Client: My target is a Gnk2-homologous domain-containing protein from Solanoideae: MCWFSSFVRSEPNTKVENYICNGNVYDKTGPFSLSLAYVVEGLQNVTPNQGYDYYITSPYPNDALAYGHATCNSIIEFSDCGLCLSSAKSFLLSTCDGSIGGQVQFGDCSMRYEQYSFS

My starting nanobody is: QVQLVETGGGLVQTGGSLRLSCKASGRSISRYQMGWFRQAPGKERDFVAKISRNGLLTTYADSVKGRFTISRDNASNMVYLLMNNLKPEDTAVYYCAAARIQSYGQTDPDEYDYWGQGTQVTVSS

Backbone model:
């Protein structure tokens, strides 16, 4: 008897409901690229364990900080929140490639990053 | 700033096909969402299709979905509109447009920053 991890797979709703990519771009060889990676990885990995609503700031350098925010729909499971945010990270890095800021709203989660603090 | 020039328009019979091209110069289109719009005589400029900067997301007006295909080649600075199964109601001047901001549902002409001069497509009965 062989059971898959999910006989009916749990899937978050990753239908795009809205997005915007800033028209200005950063130097992908510069420090902001590392700050952005830190932020979107953190949003993906930490948000499920921080009440499905999490703000993060990259630690350094002070002249190239990235700021991020993510949310998940409160009714979805931990694993679906992580899967949704993994998709949101991939969407932003692909669709908003090089943008100094971007945000996406999926059916079950959202993710945003900027070069400035926001709430 | 980017300059856009459309080519490939012409006269075609109902059911026929055309491919429009939009050549960009001055700047790489890799930083722009690109779109096609069309304007029939006496009408407003209507959305036809748009394509994201990286080419992976496309949106079509309902009237052309399944018949038209937008594509882009960022290396050659080109955008295309393949038009199949053409109908008389597709007759219009077709415009290529570029937007600096890329967003969801961006189908209003006012959201596009740069425009070509247009190319005429005429579909005969």
């Amino acid at each position: 008897m062989c059971w898959f991890s999910s006989f009916v797979r749990s899937e978050p709703n990753t239908k795009v409901e809205n997005y915007i990519c800033n028209g200005n771009v950063y130097d992908k060889t510069g420090p902001f690229s590392l700050s952005l990676a830190y932020v979107v990885e953190g949003l993906q990995n930490v948000t499920p364990n921080q009440g499905y609503d999490y703000y993060i700031t990259s630690p350094y350098p002070n002249d190239a900080l990235a700021y991020g925010h993510a949310t998940c729909n409160s009714i979805i499971e931990f694993s679906d929140c992580g899967l949704c945010l993994s998709s949101a990270k991939s969407f932003l890095l692909s669709t908003c490639d090089g943008s100094i800021g971007g945000q996406v709203q999926f059916g079950d989660c959202s993710m945003r990053y900027e070069q400035y603090s926001f709430s | 700033q980017v300059q856009l020039v459309e080519t490939g328009g012409g006269l075609v019979q109902t059911g026929g096909s055309l491919r429009l091209s939009c050549k960009a110069s001055g700047r790489s289109i890799s930083r722009y969402q690109m779109g096609w719009f069309r304007q029939a005589p006496g009408k407003e400029r209507d959305f036809v299709a748009k394509i994201s900067r990286n080419g992976l997301l496309t949106t079509y007006a309902d009237s052309v979905k399944g018949r038209f295909t937008i594509s882009r080649d960022n290396a050659s600075n080109m955008v295309y509109l393949l038009m199949n199964n053409l109908k008389p109601e597709d007759t219009a001047v077709y415009y290529c447009a570029a937007a600096r901001i890329q967003s969801y549902g961006q189908t209003d002409p006012d959201e596009y920053d740069y425009w070509g001069q247009g190319t005429q497509v005429t579909v005969s009965s």

How does it sit?

Consultant: All structures and binding effects here are computed, with none measured experimentally. The binder's CDR3 lies along a target strand, where Q102 and Y104 form backbone hydrogen bonds with target C21 and Y19, respectively. In CDR2, N54 bonds to the target's helical S94, and L57 rests against target Y19 and F91. In CDR1, R31 reaches target V25 and D97.

Client: What does swapping the binder's Y to P at position 104 do?

Consultant: Besides its backbone bond, Y104 lies against target V16, E17, N18 and Y19. Predicted affinity is far lower, and no reliable pose emerges. Proline lacks an amide hydrogen and restricts the backbone, so it probably disrupts the strand pairing.

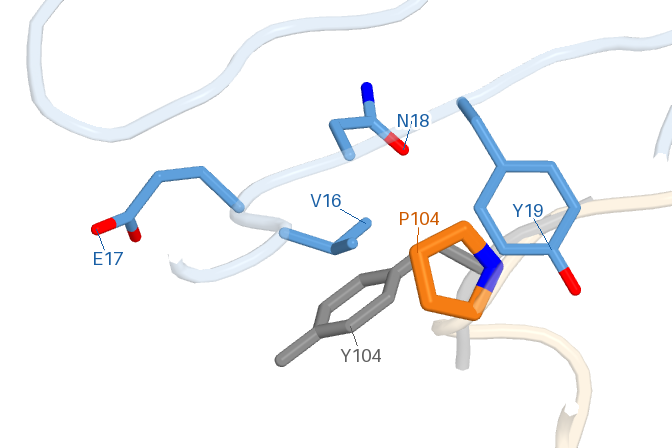
Y to P at position 104, with the old side chain gray, the new one orange, and target V16 through Y19 blue. In every panel, a dashed line is a polar contact in that particular model; only those that persist from model to model count as bonds in the text.

Client: And Q to M at position 33 with I to P at position 101?

Consultant: Q33 grazes target Y19, and I101 leans on target I20. This mutant has much lower predicted affinity and cannot be placed confidently. Proline may distort CDR3, though neither swap is isolated.

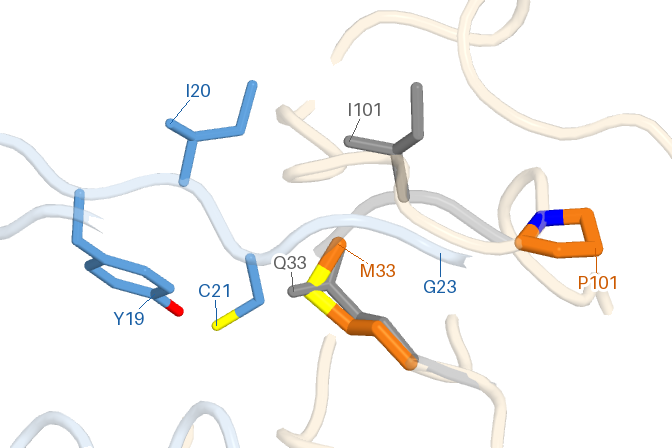
Swaps to M33 and P101, overlaid on the earlier pose, near target Y19 and I20.

Client: What about R to S at position 53, I to R at position 101 and Y to M at position 104?

Consultant: R53 hydrogen-bonds to target N22 and S99, while I101 and Y104 lie along the strand. Predicted affinity is far higher, making this mutant the reference, the design that subsequent swaps build on and are compared with.

S53 bonds to the backbone of target T95. Binder N54 gains packing and a hydrogen bond with T95, but loses its bond to the target's S94 backbone. M104 keeps tyrosine's contacts, R101 and S103 only brush the target, and R100 settles against target G23. The smaller serine may let CDR2 approach the helix, but the swaps share the credit.

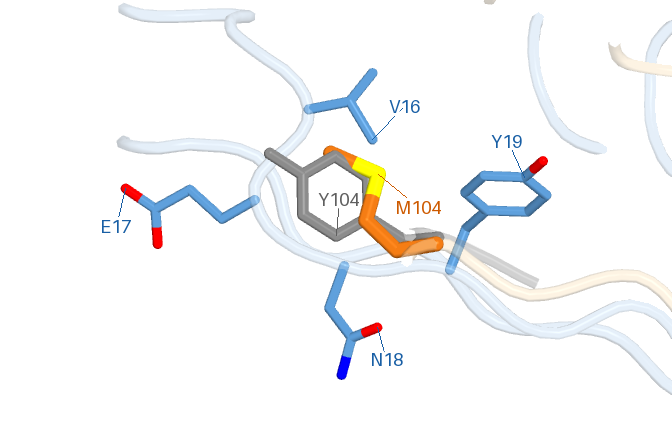
Y to M at position 104, beside target V16 through Y19.

Client: How about R to Y at position 101, Q to W at position 102 and M to F at position 104?

Consultant: R101 skims target I20, C21 and G23; Q102 contacts target Y19, C21 and T95; M104 covers target V16 through Y19. Predicted affinity falls far below the reference's, without a dependable pose. Tryptophan may be too bulky for glutamine's place between strand and helix.

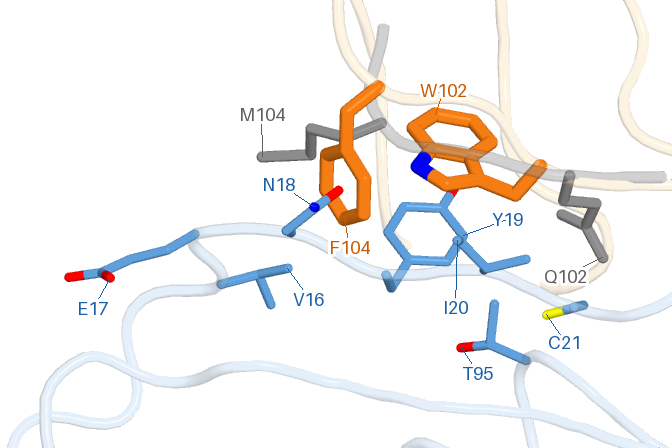
Swaps to W102 and F104, overlaid on the earlier pose, near target Y19, C21 and T95.

Client: Take S to W at position 53, Q to H at position 102 and T to G at position 107.

Consultant: S53 and Q102 both bond to the target's T95 backbone; T107 has no lasting contact. The result is much lower predicted affinity and an uncertain placement. Disturbing both bonds is a plausible cause.

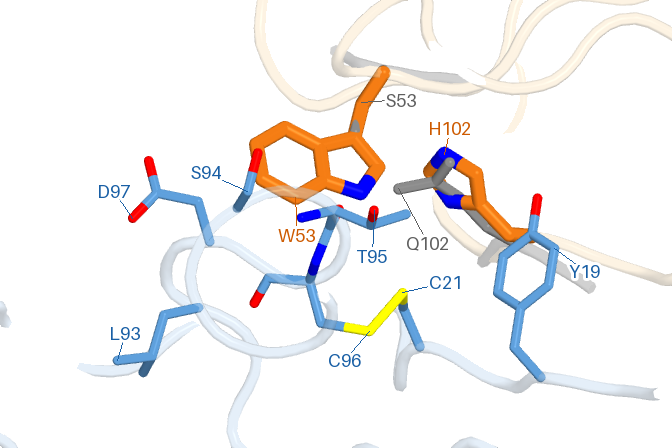
Swaps to W53 and H102, overlaid on the earlier pose, near target C21, S94 and T95.

Client: What of R to K at position 31 with L to D at position 57?

Consultant: R31 touches target V25 and bonds to the D97 backbone, near the target's like-charged K28. L57 nestles against target V16, Y19 and F91. Predicted affinity is far lower. K31 forms a salt bridge with D97 but loses V25 and stays near K28. D57 touches and hydrogen-bonds to Y19, losing V16 and F91. Lost packing and a charge on this hydrophobic patch probably outweigh the new bonds.

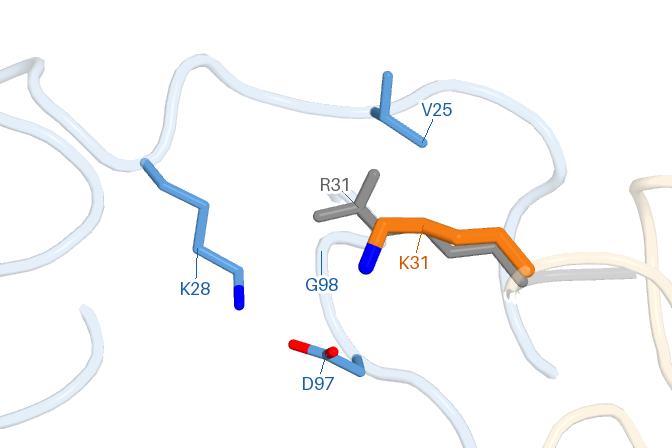
R to K at position 31, among target V25, K28 and D97.

Client: And S to T at position 53 with L to N at position 57?

Consultant: S53 bonds to target T95, and L57 covers that hydrophobic patch. The pair gives far lower predicted affinity, with no trustworthy pose. Asparagine may be too polar there, or threonine's extra methyl may crowd the helix.

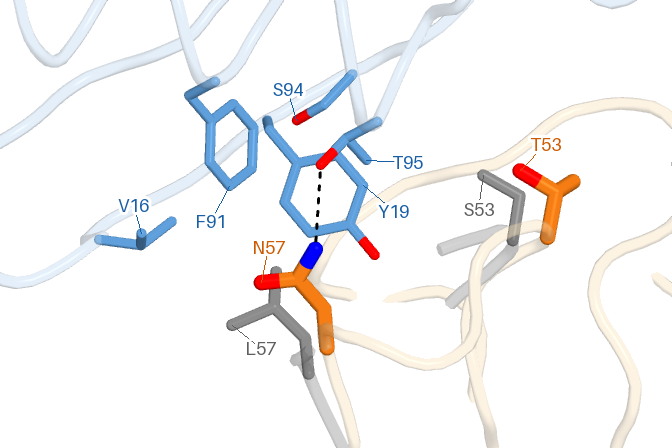
Swaps to T53 and N57, near target Y19, F91 and T95.

Client: What happens with N to G at position 54 and Q to F at position 102?

Consultant: N54 hydrogen-bonds to target S94 and T95, and Q102 also bonds to T95. Predicted affinity ends up much lower, and the arrangement is unresolved. Neither replacement offers side-chain hydrogen bonds, which may loosen the hold on the helix.

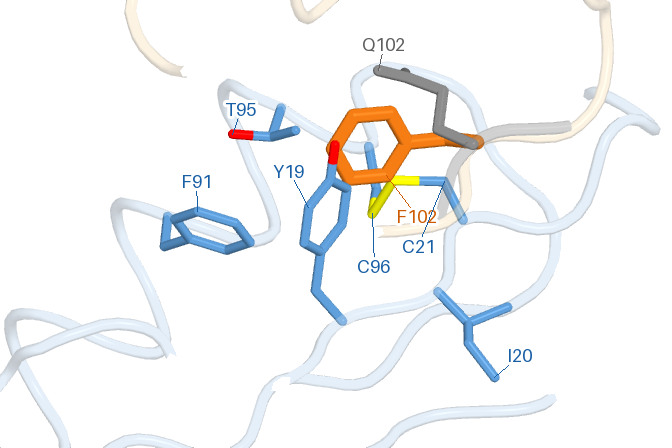
Q to F at position 102, overlaid on the earlier pose, near target Y19, C21 and T95.

Client: Consider L to S at position 57 with Q to L at position 102.

Consultant: L57 sits on the hydrophobic patch, while Q102 links the target's strand and helix. Predicted affinity is far lower, leaving no credible pose. Serine probably sacrifices packing, and leucine cannot reproduce glutamine's side-chain bonding.

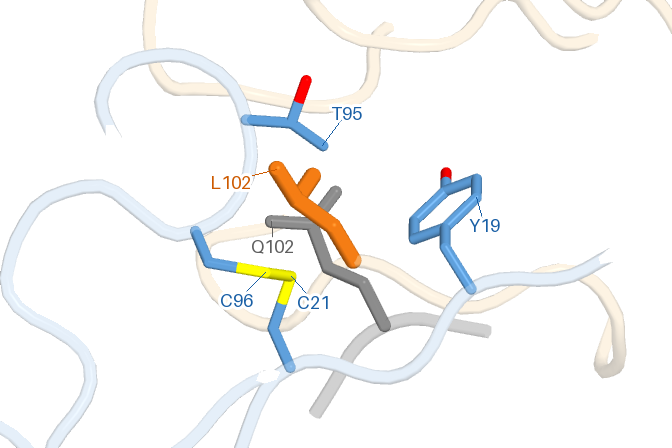
Q to L at position 102, beside target Y19, C21 and T95.

Client: What about R to Y at position 101 alone?

Consultant: R101 only brushes target I20, C21 and G23. Predicted affinity is lower. Y101 does rest against I20, so the contacts do not explain the loss.

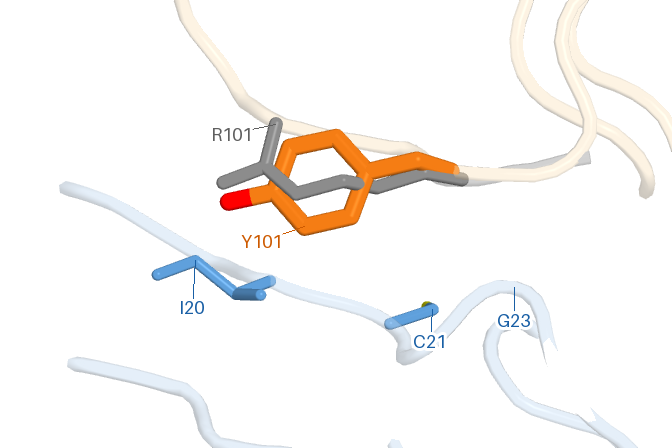
R to Y at position 101, beside target I20, C21 and G23.

Client: And R to Y at position 100, R to K at position 101 and S to E at position 103?

Consultant: R100 lies against target G23, while R101 and S103 graze the strand. This combination has far lower predicted affinity. With no reliable placement, the cause remains unclear.

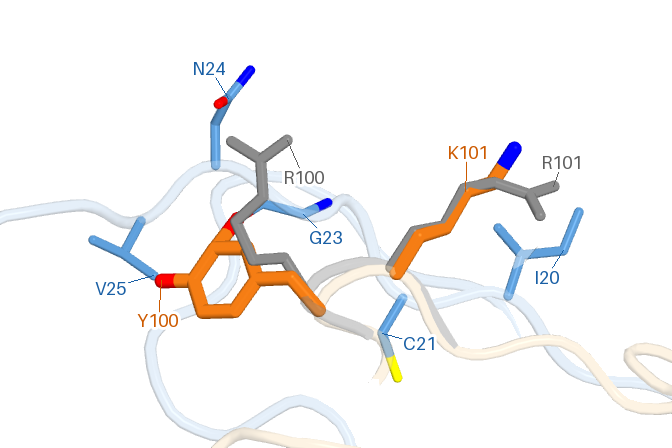
Swaps to Y100 and K101, near target I20, G23 and V25.

Client: How does R to L at position 100 fare?

Consultant: R100's partner is target G23. Predicted affinity is essentially unchanged, and the reference keeps arginine. Leucine makes the same contact, suggesting that it needs no positive charge.

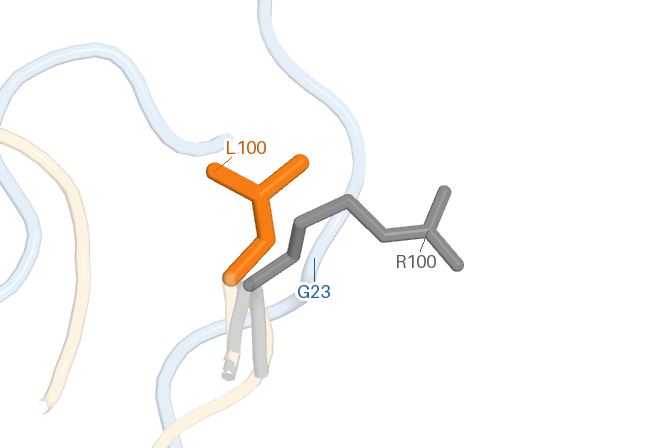
R to L at position 100, beside target G23.

Client: And L to N at position 56?

Consultant: L56 has no consistent contact with the target. Predicted affinity is higher, and this mutant becomes the reference. N56 hydrogen-bonds to target T95, probably reinforcing CDR2's polar contacts with the helix.

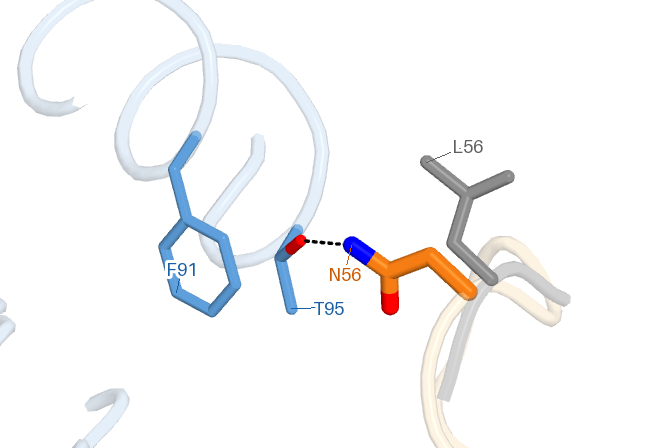
L to N at position 56, near target F91 and T95.

Client: What about Q to M at position 33 with L to M at position 57?

Consultant: Q33 lightly touches target Y19, and L57 covers target V16, Y19 and F91. Higher predicted affinity carries both swaps into the reference. The methionines keep those contacts, while binder Q102 loses its packing against Y19. Flexible methionine may fit the patch better, but the contacts reveal no clear cause, and neither swap is isolated.

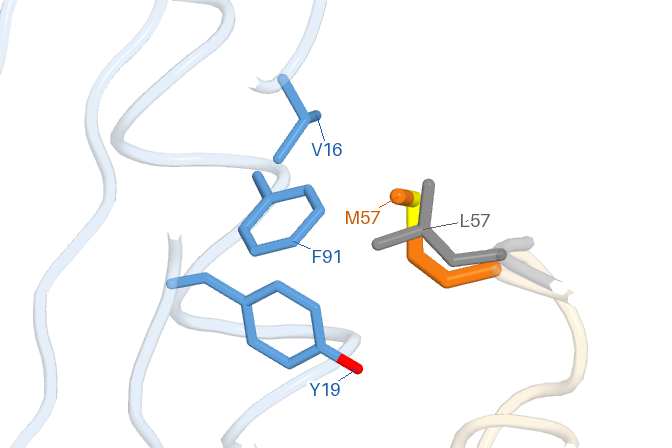
L to M at position 57, against target V16, Y19 and F91.

Client: Take M to I at position 33, Q to L at position 102 and M to L at position 104.

Consultant: M33 skims target Y19, Q102 bonds to target C21 and T95, and M104 follows the strand. Predicted affinity is much lower, with the pose in doubt. Losing glutamine's amide may contribute, as may the branched replacements' shapes.

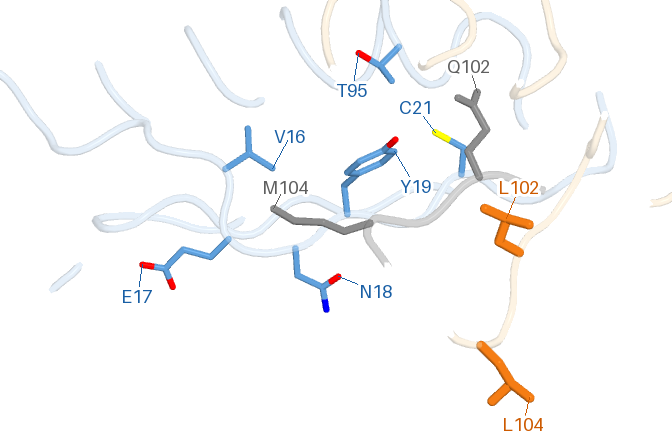
Swaps to L102 and L104, overlaid on the earlier pose, near target Y19, C21 and T95.

Client: And S to G at position 52, N to Y at position 54 and R to K at position 101?

Consultant: S52 grazes target Y19 and T95, N54 bonds to target S94 and T95, and R101 brushes the strand. Here predicted affinity is lower. G52 and K101 make only faint contact, while Y54 leans on S94 without either hydrogen bond, a likely cost.

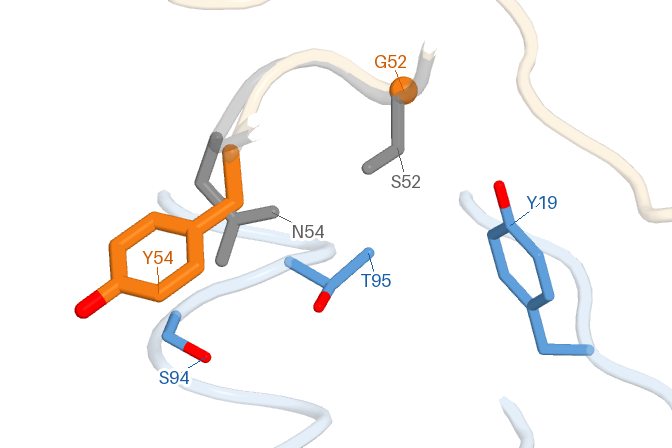
Swaps to G52 and Y54, near target Y19, S94 and T95.

Client: Which design comes out best overall?

Consultant: The reference carrying M33, S53, N56, M57, R101 and M104 has far higher predicted affinity than the start and a confidently modelled interface: QVQLVETGGGLVQTGGSLRLSCKASGRSISRYMMGWFRQAPGKERDFVAKISSNGNMTTYADSVKGRFTISRDNASNMVYLLMNNLKPEDTAVYYCAAARRQSMGQTDPDEYDYWGQGTQVTVSS

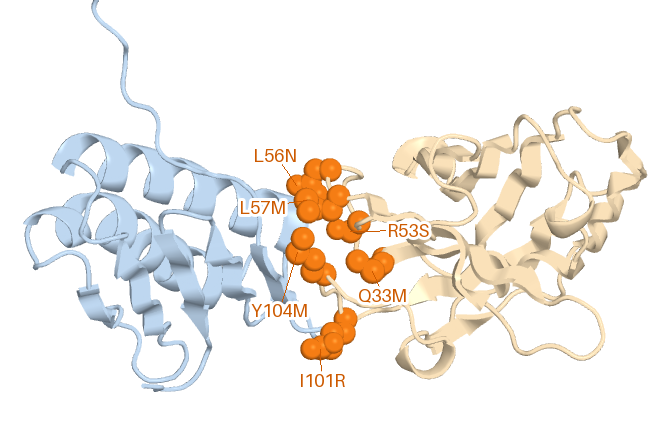
The whole final complex, with the target pale blue, the binder pale orange and side chains differing from the start as orange spheres.

Client: What does this target want from a binder?

Consultant: The predictions favor CDR3 backbone pairing with target Y19 and C21, with glutamine at binder position 102 and a side chain such as methionine lying along the strand at 104. In CDR2, they favor small polar residues at 53, 54 and 56, bonding around target T95, and a flexible hydrophobic residue at 57 covering target V16, Y19 and F91. Binder R31 adds contacts with target V25 and D97, while position 100 accepts arginine or leucine.

They disfavor proline at 104 and tyrosine in place of R101. Proline at 101, polar residues at 57 and replacements for N54 or Q102 also look best avoided, although that evidence comes only from combined swaps.